# Editing a minibinder against an anti-anti-sigma factor

The target is an anti-anti-sigma factor from Amycolatopsis, one of a family of proteins that help regulate bacterial transcription. Its binding site spans helices and loops, mixing exposed hydrophobic side chains with charged ones.

Target sequence: MSTPFTTSLGEAPDGGRVLTLTGEIDLTNVEELRTALDLATRDVRPVTVDLTRVEYLDSSGLTSLFAYTDDHELRIVASSLLARVLNVSGLTQVADVTIVD

Starting binder, a helical design of 74 residues: DERRRQFEELVEIFVSDVPRLFRKFRRQGRPGEAAGLIRSAMEEAAENWKSKGLISEEEAEELERTLDEVIDSQ

A model of the two together, with the target as the first chain:
């Protein structure tokens, strides 16, 4: 049974924003992701995108994350499950990506 | 070489997305929407990677042709 895609926006102890994503991200729900990213990046505070609960991330999800790296300070935190797709896609070259176990 | 290997892995990611997405659109009762939406998303992605300097114009064209073939085979 797959986990439903959900988003949650909160605050980090340092005053930045944390956008927590859960479940599978793909073209069928990526508009919800873009809406969440828009909301999280509305001000100048750094945004951490927490992917540690994401079970699958396709090319459309990657494209959406790429779109917010030019004008915003994004930090990406992900589990080792996503390490290959993040590395091969080149997202690690344009954003601060941390892999946690 | 290293760059060609990295591009081929990227193509594999994109190619594997296609049948998965067709299945998901089918499960959602939207099979008629799949090909057009997937093609548009893949074209946007290829342009995005090209604009970031991660793939060349020639690589973007090759990726799009490969994806068109995979989409058409569904």
């Amino acid at each position: 049974m797959s986990t439903p895609f959900t988003t949650s926006l909160g605050e980090a102890p340092d005053g930045g924003r944390v956008l927590t994503l859960t479940g599978e991200i793909d073209l069928t729900n990526v508009e919800e992701l873009r809406t969440a990213l828009d909301l999280a990046t509305r001000d100048v505070r750094p945004v951490t995108v927490d992917l540690t609960r994401v079970e699958y991330l396709d090319s459309s999800g990657l494209t959406s994350l790429f779109a917010y790296t030019d004008d915003h300070e994004l930090r990406i935190v992900a589990s080792s499950l996503l390490a290959r797709v993040l590395n091969v896609s080149g997202l690690t070259q344009v954003a601060d990506v941390t892999i946690v176990d | 070489d290293e760059r060609r290997r990295q591009f081929e892995e990227l193509v594999e990611i994109f190619v594997s997305d296609v049948p998965r997405l067709f299945r998901k659109f089918r499960r959602q009762g939207r099979p008629g929407e799949a090909a057009g939406l997937i093609r548009s998303a893949m074209e946007e992605a290829a342009e995005n990677w090209k604009s970031k300097g991660l793939i060349s114009e020639e690589e973007a064209e090759e990726l799009e042709r490969t994806l068109d073939e995979v989409i058409d085979s569904q």

All structures and outcomes here are computed by comparing modelled interfaces, and none is measured. Each round edits the incumbent, the best binder so far, and is judged against it.

## Round 1: Tryptophan in place of Glu12

What does an aromatic ring do on the binder's first helix?

Prediction: Binding is essentially unchanged. Glu12 forms a salt bridge with the target's Arg84, while tryptophan finds no lasting partner, so the bridge seems dispensable. The starting design remains the incumbent.

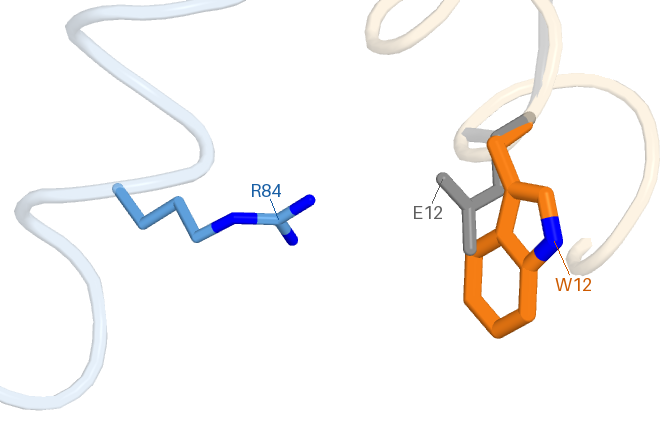
Tryptophan (orange, new) in place of Glu12 (gray, old), with the target's Arg84 (blue). Only one of the repeated predictions is pictured each time, with dashes for its possible hydrogen bonds; the description keeps to bonds found in a majority of the models.

## Round 2: Methionine in place of Leu54

How does a more flexible side chain fare in this binder loop?

Prediction: It ranks about the same and is dropped. Methionine keeps leucine's contacts with the target's Phe66 and Gln93 but loses Gly90. Either hydrophobic residue apparently serves.

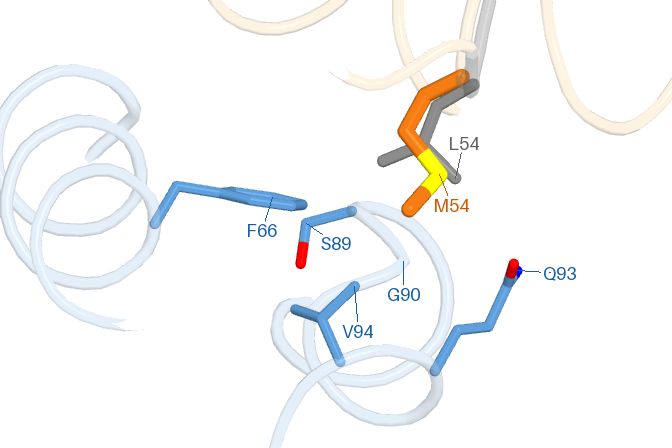
Methionine in place of Leu54, with target Phe66, Gly90 and Gln93.

## Round 3: Histidines in place of Met42 and Glu44

What do two histidines do on the second helix?

Prediction: The calculation is indifferent, and neither is kept. Position 42 only grazes the target's Ser59 either way. His44 gives up a salt bridge to the target's Arg34 and most contact with Thr63, at no evident net cost.

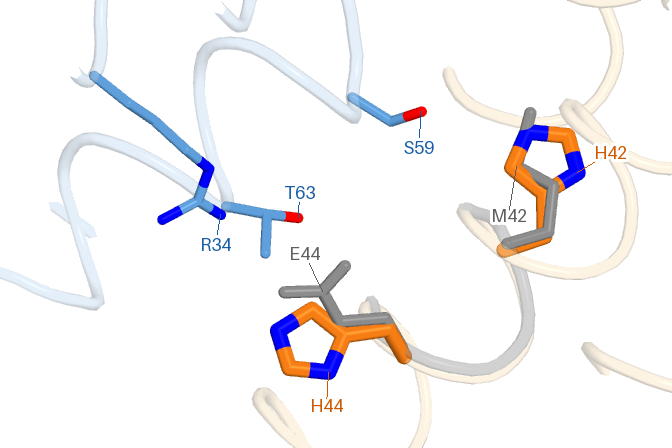
Histidines in place of Met42 and Glu44, with target Arg34, Ser59 and Thr63.

## Round 4: Leucine in place of Trp49

What happens when this large second-helix residue shrinks?

Prediction: The ranking holds, and so does the incumbent. Tryptophan touches the target's Leu62, Thr63, Phe66 and Ser89, hydrogen bonding to the Ser89 backbone. Leucine retains only Phe66. Perhaps in compensation, binder Leu10 and Ile13 reach the target's Val88 and Arg84, respectively.

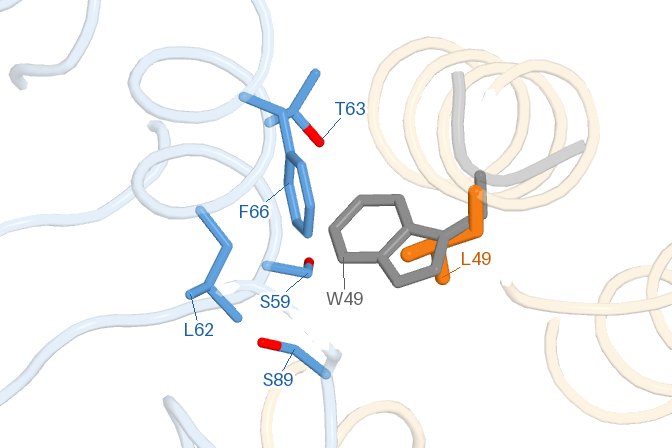
Leucine in place of Trp49, with target Leu62, Thr63, Phe66 and Ser89.

## Round 5: Phenylalanine in place of Lys52

How does a ring compare with a charge near the second helix's end?

Prediction: The edit is predicted to strengthen binding greatly, giving a new incumbent. Lysine hydrogen bonds to the target's Thr69 and Phe66 backbone and pairs with Asp70. Phenylalanine forfeits those bonds but rests against the target's Phe66, Asp70 and Val94, while binder Asn48 also reaches Phe66. Covering this hydrophobic patch probably outweighs polar bonds that must compete with water.

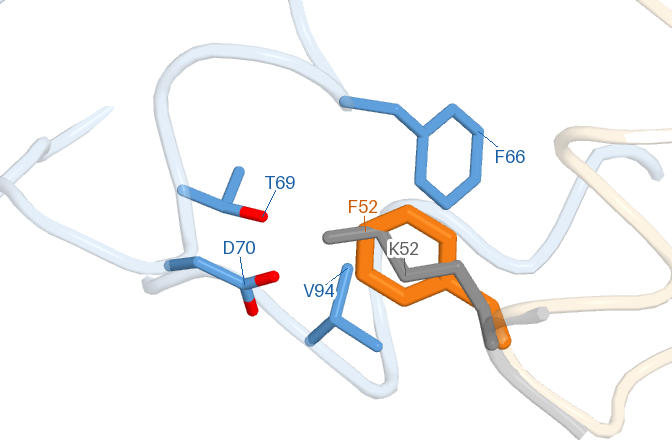
Phenylalanine in place of Lys52, with target Phe66, Thr69, Asp70 and Val94.

## Round 6: Aspartate in place of Glu9, asparagine in place of Trp49

What follows from shortening a side chain on each interface helix?

Prediction: The pair is computed to be neutral and is set aside. Asp9 keeps contact with the target's Val88 and adds a salt bridge to Arg84. Asn49 merely brushes the target's Ser89, again suggesting that tryptophan's bulk is optional.

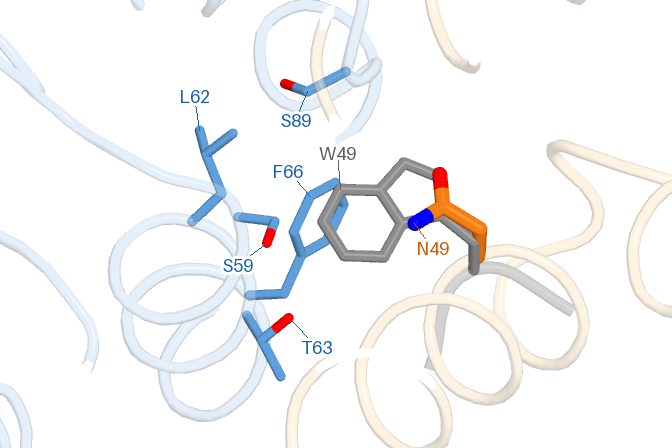
Asparagine in place of Trp49, with target Leu62, Thr63, Phe66 and Ser89.

## Round 7: Alanine in place of Leu21, lysine in place of Phe25

How does the first helix respond to a methyl group and a charge here?

Prediction: The pair is strongly disfavored by the calculation and discarded. Leu21 and Phe25 flank the target's Leu27, also touching Asp26 and Thr28, respectively. Alanine hardly reaches Leu27, lysine makes no stable contact, and binder Ala41 loses Leu27 too. Uncovering that leucine is the likely cost, though the edits' shares are unknown.

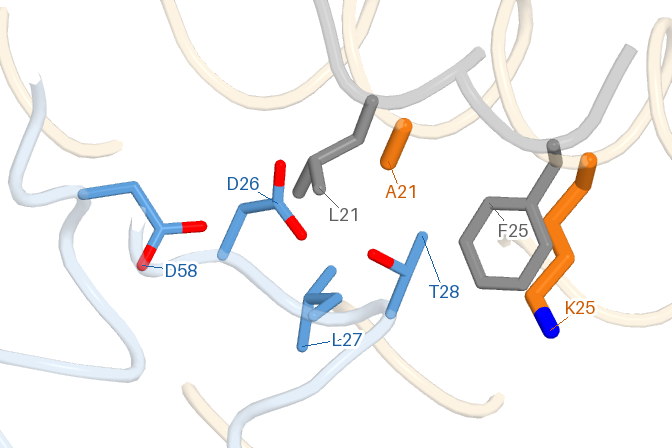
Alanine in place of Leu21 and lysine in place of Phe25, with target Asp26, Leu27 and Thr28.

## Round 8: Glutamine in place of Leu21

What about a polar residue of similar size?

Prediction: It ranks worse, so leucine stays. Glutamine still touches the target's Leu27 and trades contact with Asp26 for a hydrogen bond to Asp58. An amide is presumably a poorer neighbour for Leu27 than a hydrocarbon.

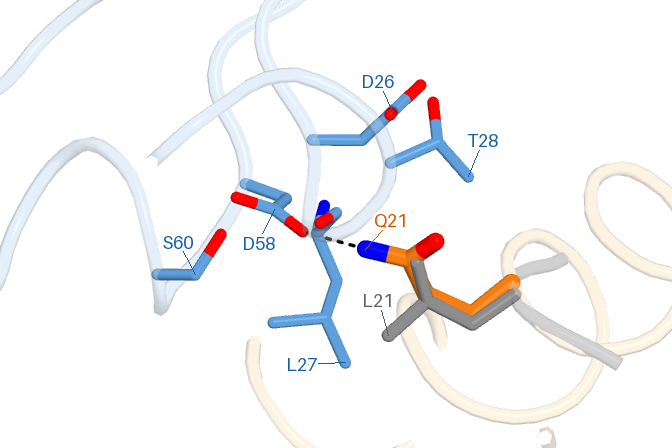
Glutamine in place of Leu21, with target Asp26, Leu27 and Asp58.

## Round 9: Leucine in place of Ile13

Does branching matter midway along the first helix?

Prediction: Binding barely shifts, and isoleucine stays. Both isomers lie against the target's Val85 and Val88, a natural hydrophobic match. Leucine's extra contact with the target's Ser89 brings no clear gain.

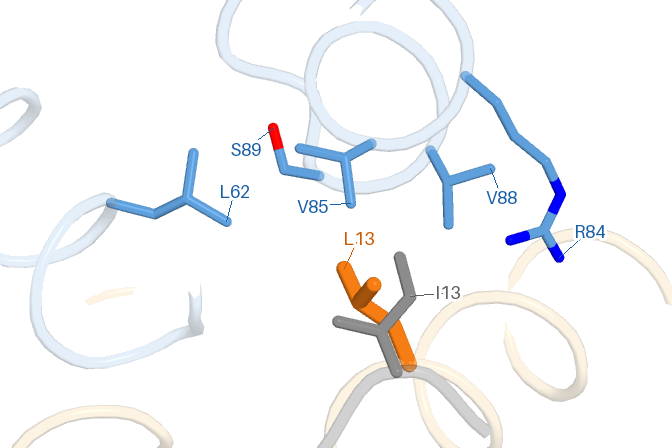
Leucine in place of Ile13, with target Val85, Val88 and Ser89.

## Round 10: Histidine in place of Ile13, tyrosine in place of Lys24

How do two polar rings fare on the first helix?

Prediction: The design ranks far worse and is dropped. The model cannot place it reliably, so its contacts are unknown. The edits remove isoleucine's packing against the target's Val85 and Val88 and lysine's salt bridges to its Glu24 and Asp26. Either loss could be responsible.

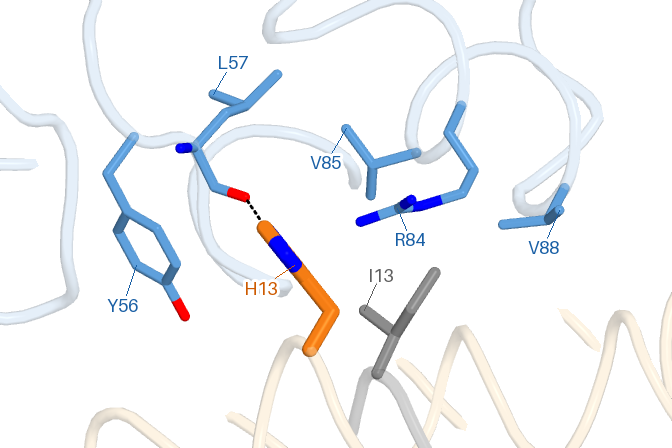
Histidine in place of Ile13, with target Val85 and Val88.

## Round 11: Phenylalanine in place of Leu10

What does added bulk do early in the first helix?

Prediction: It is predicted to weaken binding sharply, and leucine is retained. Leucine skims the target's Val88 and Ser89, whereas phenylalanine presses against both. Meanwhile, binder Phe52 loses the target's Val94, and binder Asn48 loses Phe66. The ring may act as a wedge, loosening the second helix's grip.

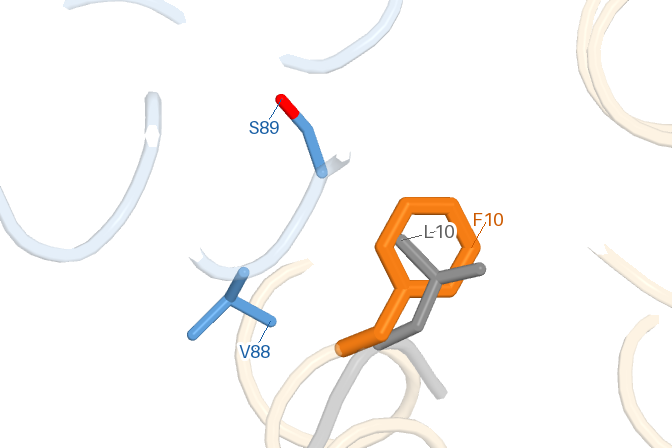
Phenylalanine in place of Leu10, with target Val88 and Ser89.

## Round 12: Aspartate in place of Leu37, glutamine in place of Trp49

What comes of making the second helix more polar?

Prediction: The pair is favored by the calculation and becomes the incumbent. Position 37 only grazes the target's Leu27, before and after. Gln49 sheds tryptophan's packing but keeps the hydrogen bond to the target's Ser89 backbone. Binder Glu9 and Ile13 now lean on the target's Arg84, and binder Leu10 on Val88.

The first helix may sit closer, but similar contacts appear in round 4 without benefit. Neither edit is tested alone, so neither gets the credit.

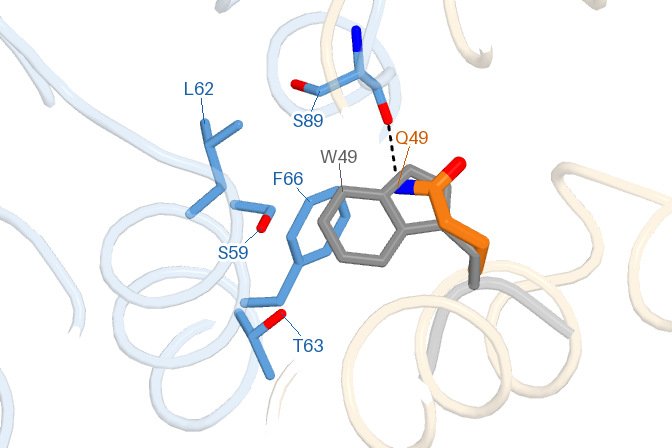
Glutamine in place of Trp49, with target Leu62, Thr63, Phe66 and Ser89.

## Round 13: Aspartate in place of Glu9

How does the shorter acid fare by itself?

Prediction: The two rank about level, and glutamate stays. Both touch the target's Val88 and form a salt bridge with Arg84. Aspartate packs less against that arginine, apparently at little cost.

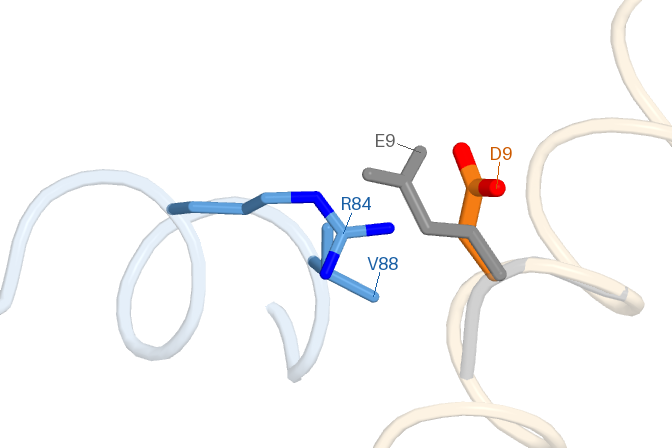
Aspartate in place of Glu9, with target Arg84 and Val88.

## Round 14: Leucine in place of Ile13, aspartate in place of Glu57

What do conservative edits on the first and third helices do?

Prediction: They are computed to be neutral and are not kept. Leu13 holds the target's Val85 and Val88 but loses Arg84. Neither acid at binder position 57 makes lasting contact with the target.

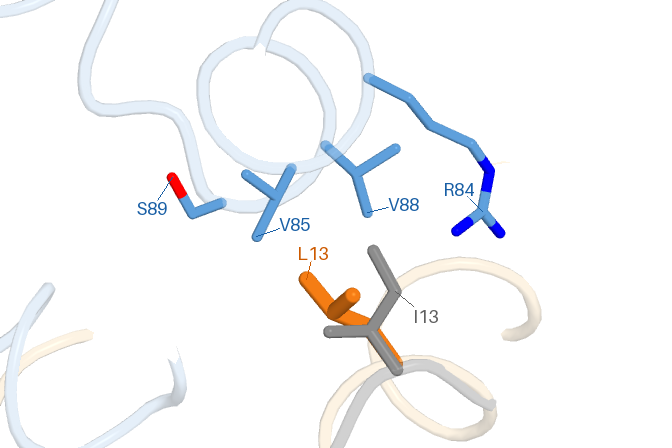
Leucine in place of Ile13, with target Arg84, Val85 and Val88.

## Round 15: Methionine in place of Phe14, glycine in place of Pro31

Does removing these two rings matter?

Prediction: The ranking scarcely moves, and the incumbent stands. Methionine meets the target's Ser59 as phenylalanine does, so this contact seems not to need a ring. Binder position 31, on the second helix, has no consistent target partner either way.

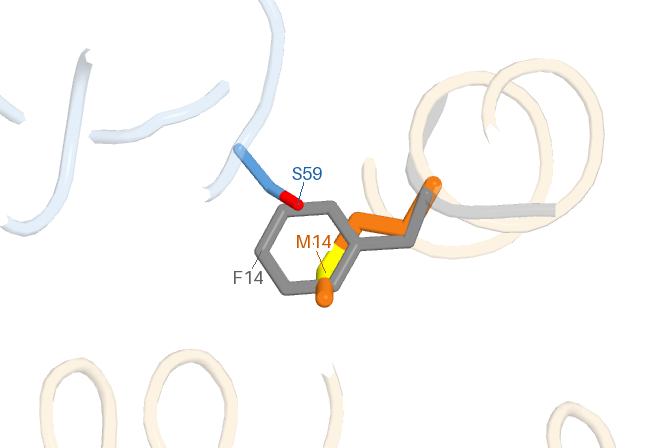
Methionine in place of Phe14, with target Ser59.

## Round 16: Leucine in place of Ile13

What does this edit do alone, now that the binder carries Asp37 and Gln49?

Prediction: The calculation shows no preference, so isoleucine remains. Leucine again gives up the target's Arg84 and keeps Val85 and Val88, suggesting that covering the valines is what counts.

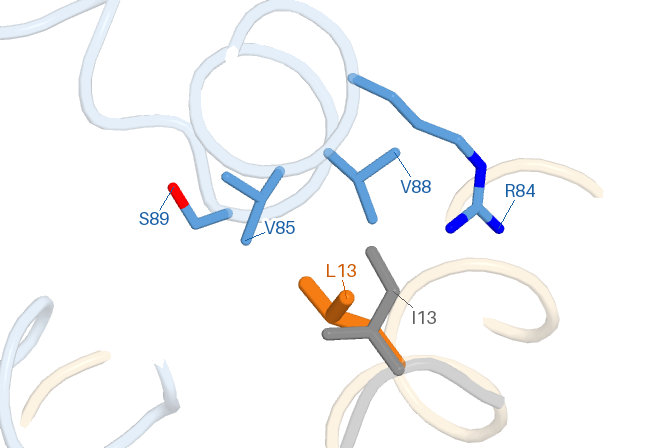
Leucine in place of Ile13, with target Arg84, Val85 and Val88.

## Round 17: Tyrosine in place of Phe25

What does a hydroxyl add to this ring?

Prediction: Binding is about the same, and phenylalanine stays. Both rings lie against the target's Leu27 and Thr28, and the hydroxyl gains no hydrogen bond to the target.

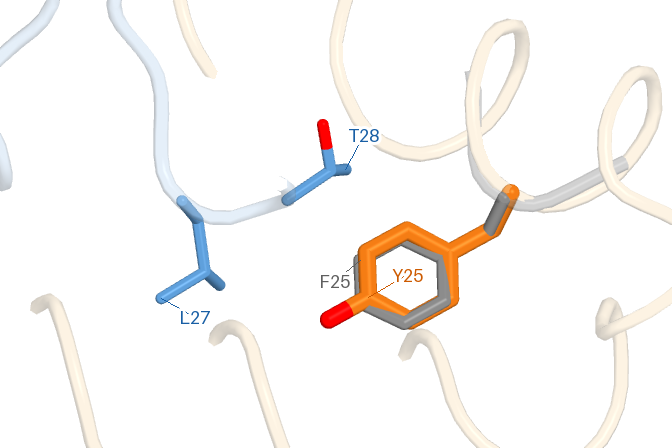
Tyrosine in place of Phe25, with target Leu27 and Thr28.

## The final design

The best design comes from round 12. It carries aspartate in place of Leu37, glutamine in place of Trp49 and phenylalanine in place of Lys52. It ranks far better than the start, and its interface is confidently modelled.

Final sequence: DERRRQFEELVEIFVSDVPRLFRKFRRQGRPGEAAGDIRSAMEEAAENQKSFGLISEEEAEELERTLDEVIDSQ

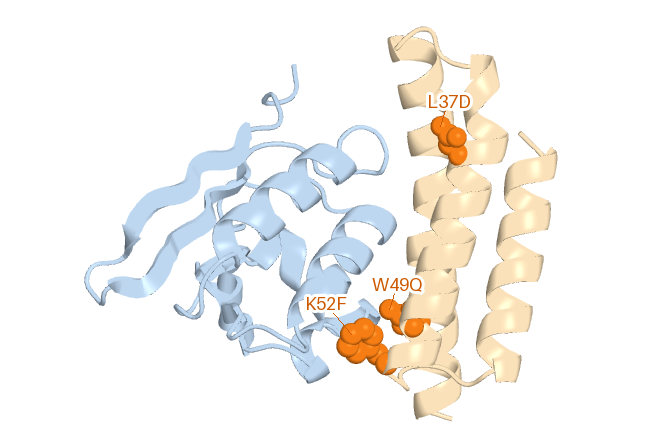
The final complex, target pale blue and binder pale orange, with changed side chains as orange spheres.

## What this target wants

The predictions favor hydrophobic cover on three patches. Binder Phe52, the clearest single gain, covers the target's Phe66 and Val94. Binder Leu21 and an aromatic at 25 enclose the target's Leu27. Isoleucine or leucine at binder position 13 meets the target's Val85 and Val88.

Polar contacts complete the modelled interface. Binder Asp17 hydrogen bonds to the target's Tyr56 and Ser59, while binder Arg20 and Lys24 pair with its acidic loop around Glu24, though none is tested alone. The salt bridges from binder Glu12 and Glu44 look expendable. Position 49 tolerates smaller residues, with glutamine favored alongside Asp37.

The calculations argue against a bulky ring at binder position 10, stripping hydrophobic cover from positions 21 and 25, and combining histidine at 13 with tyrosine at 24.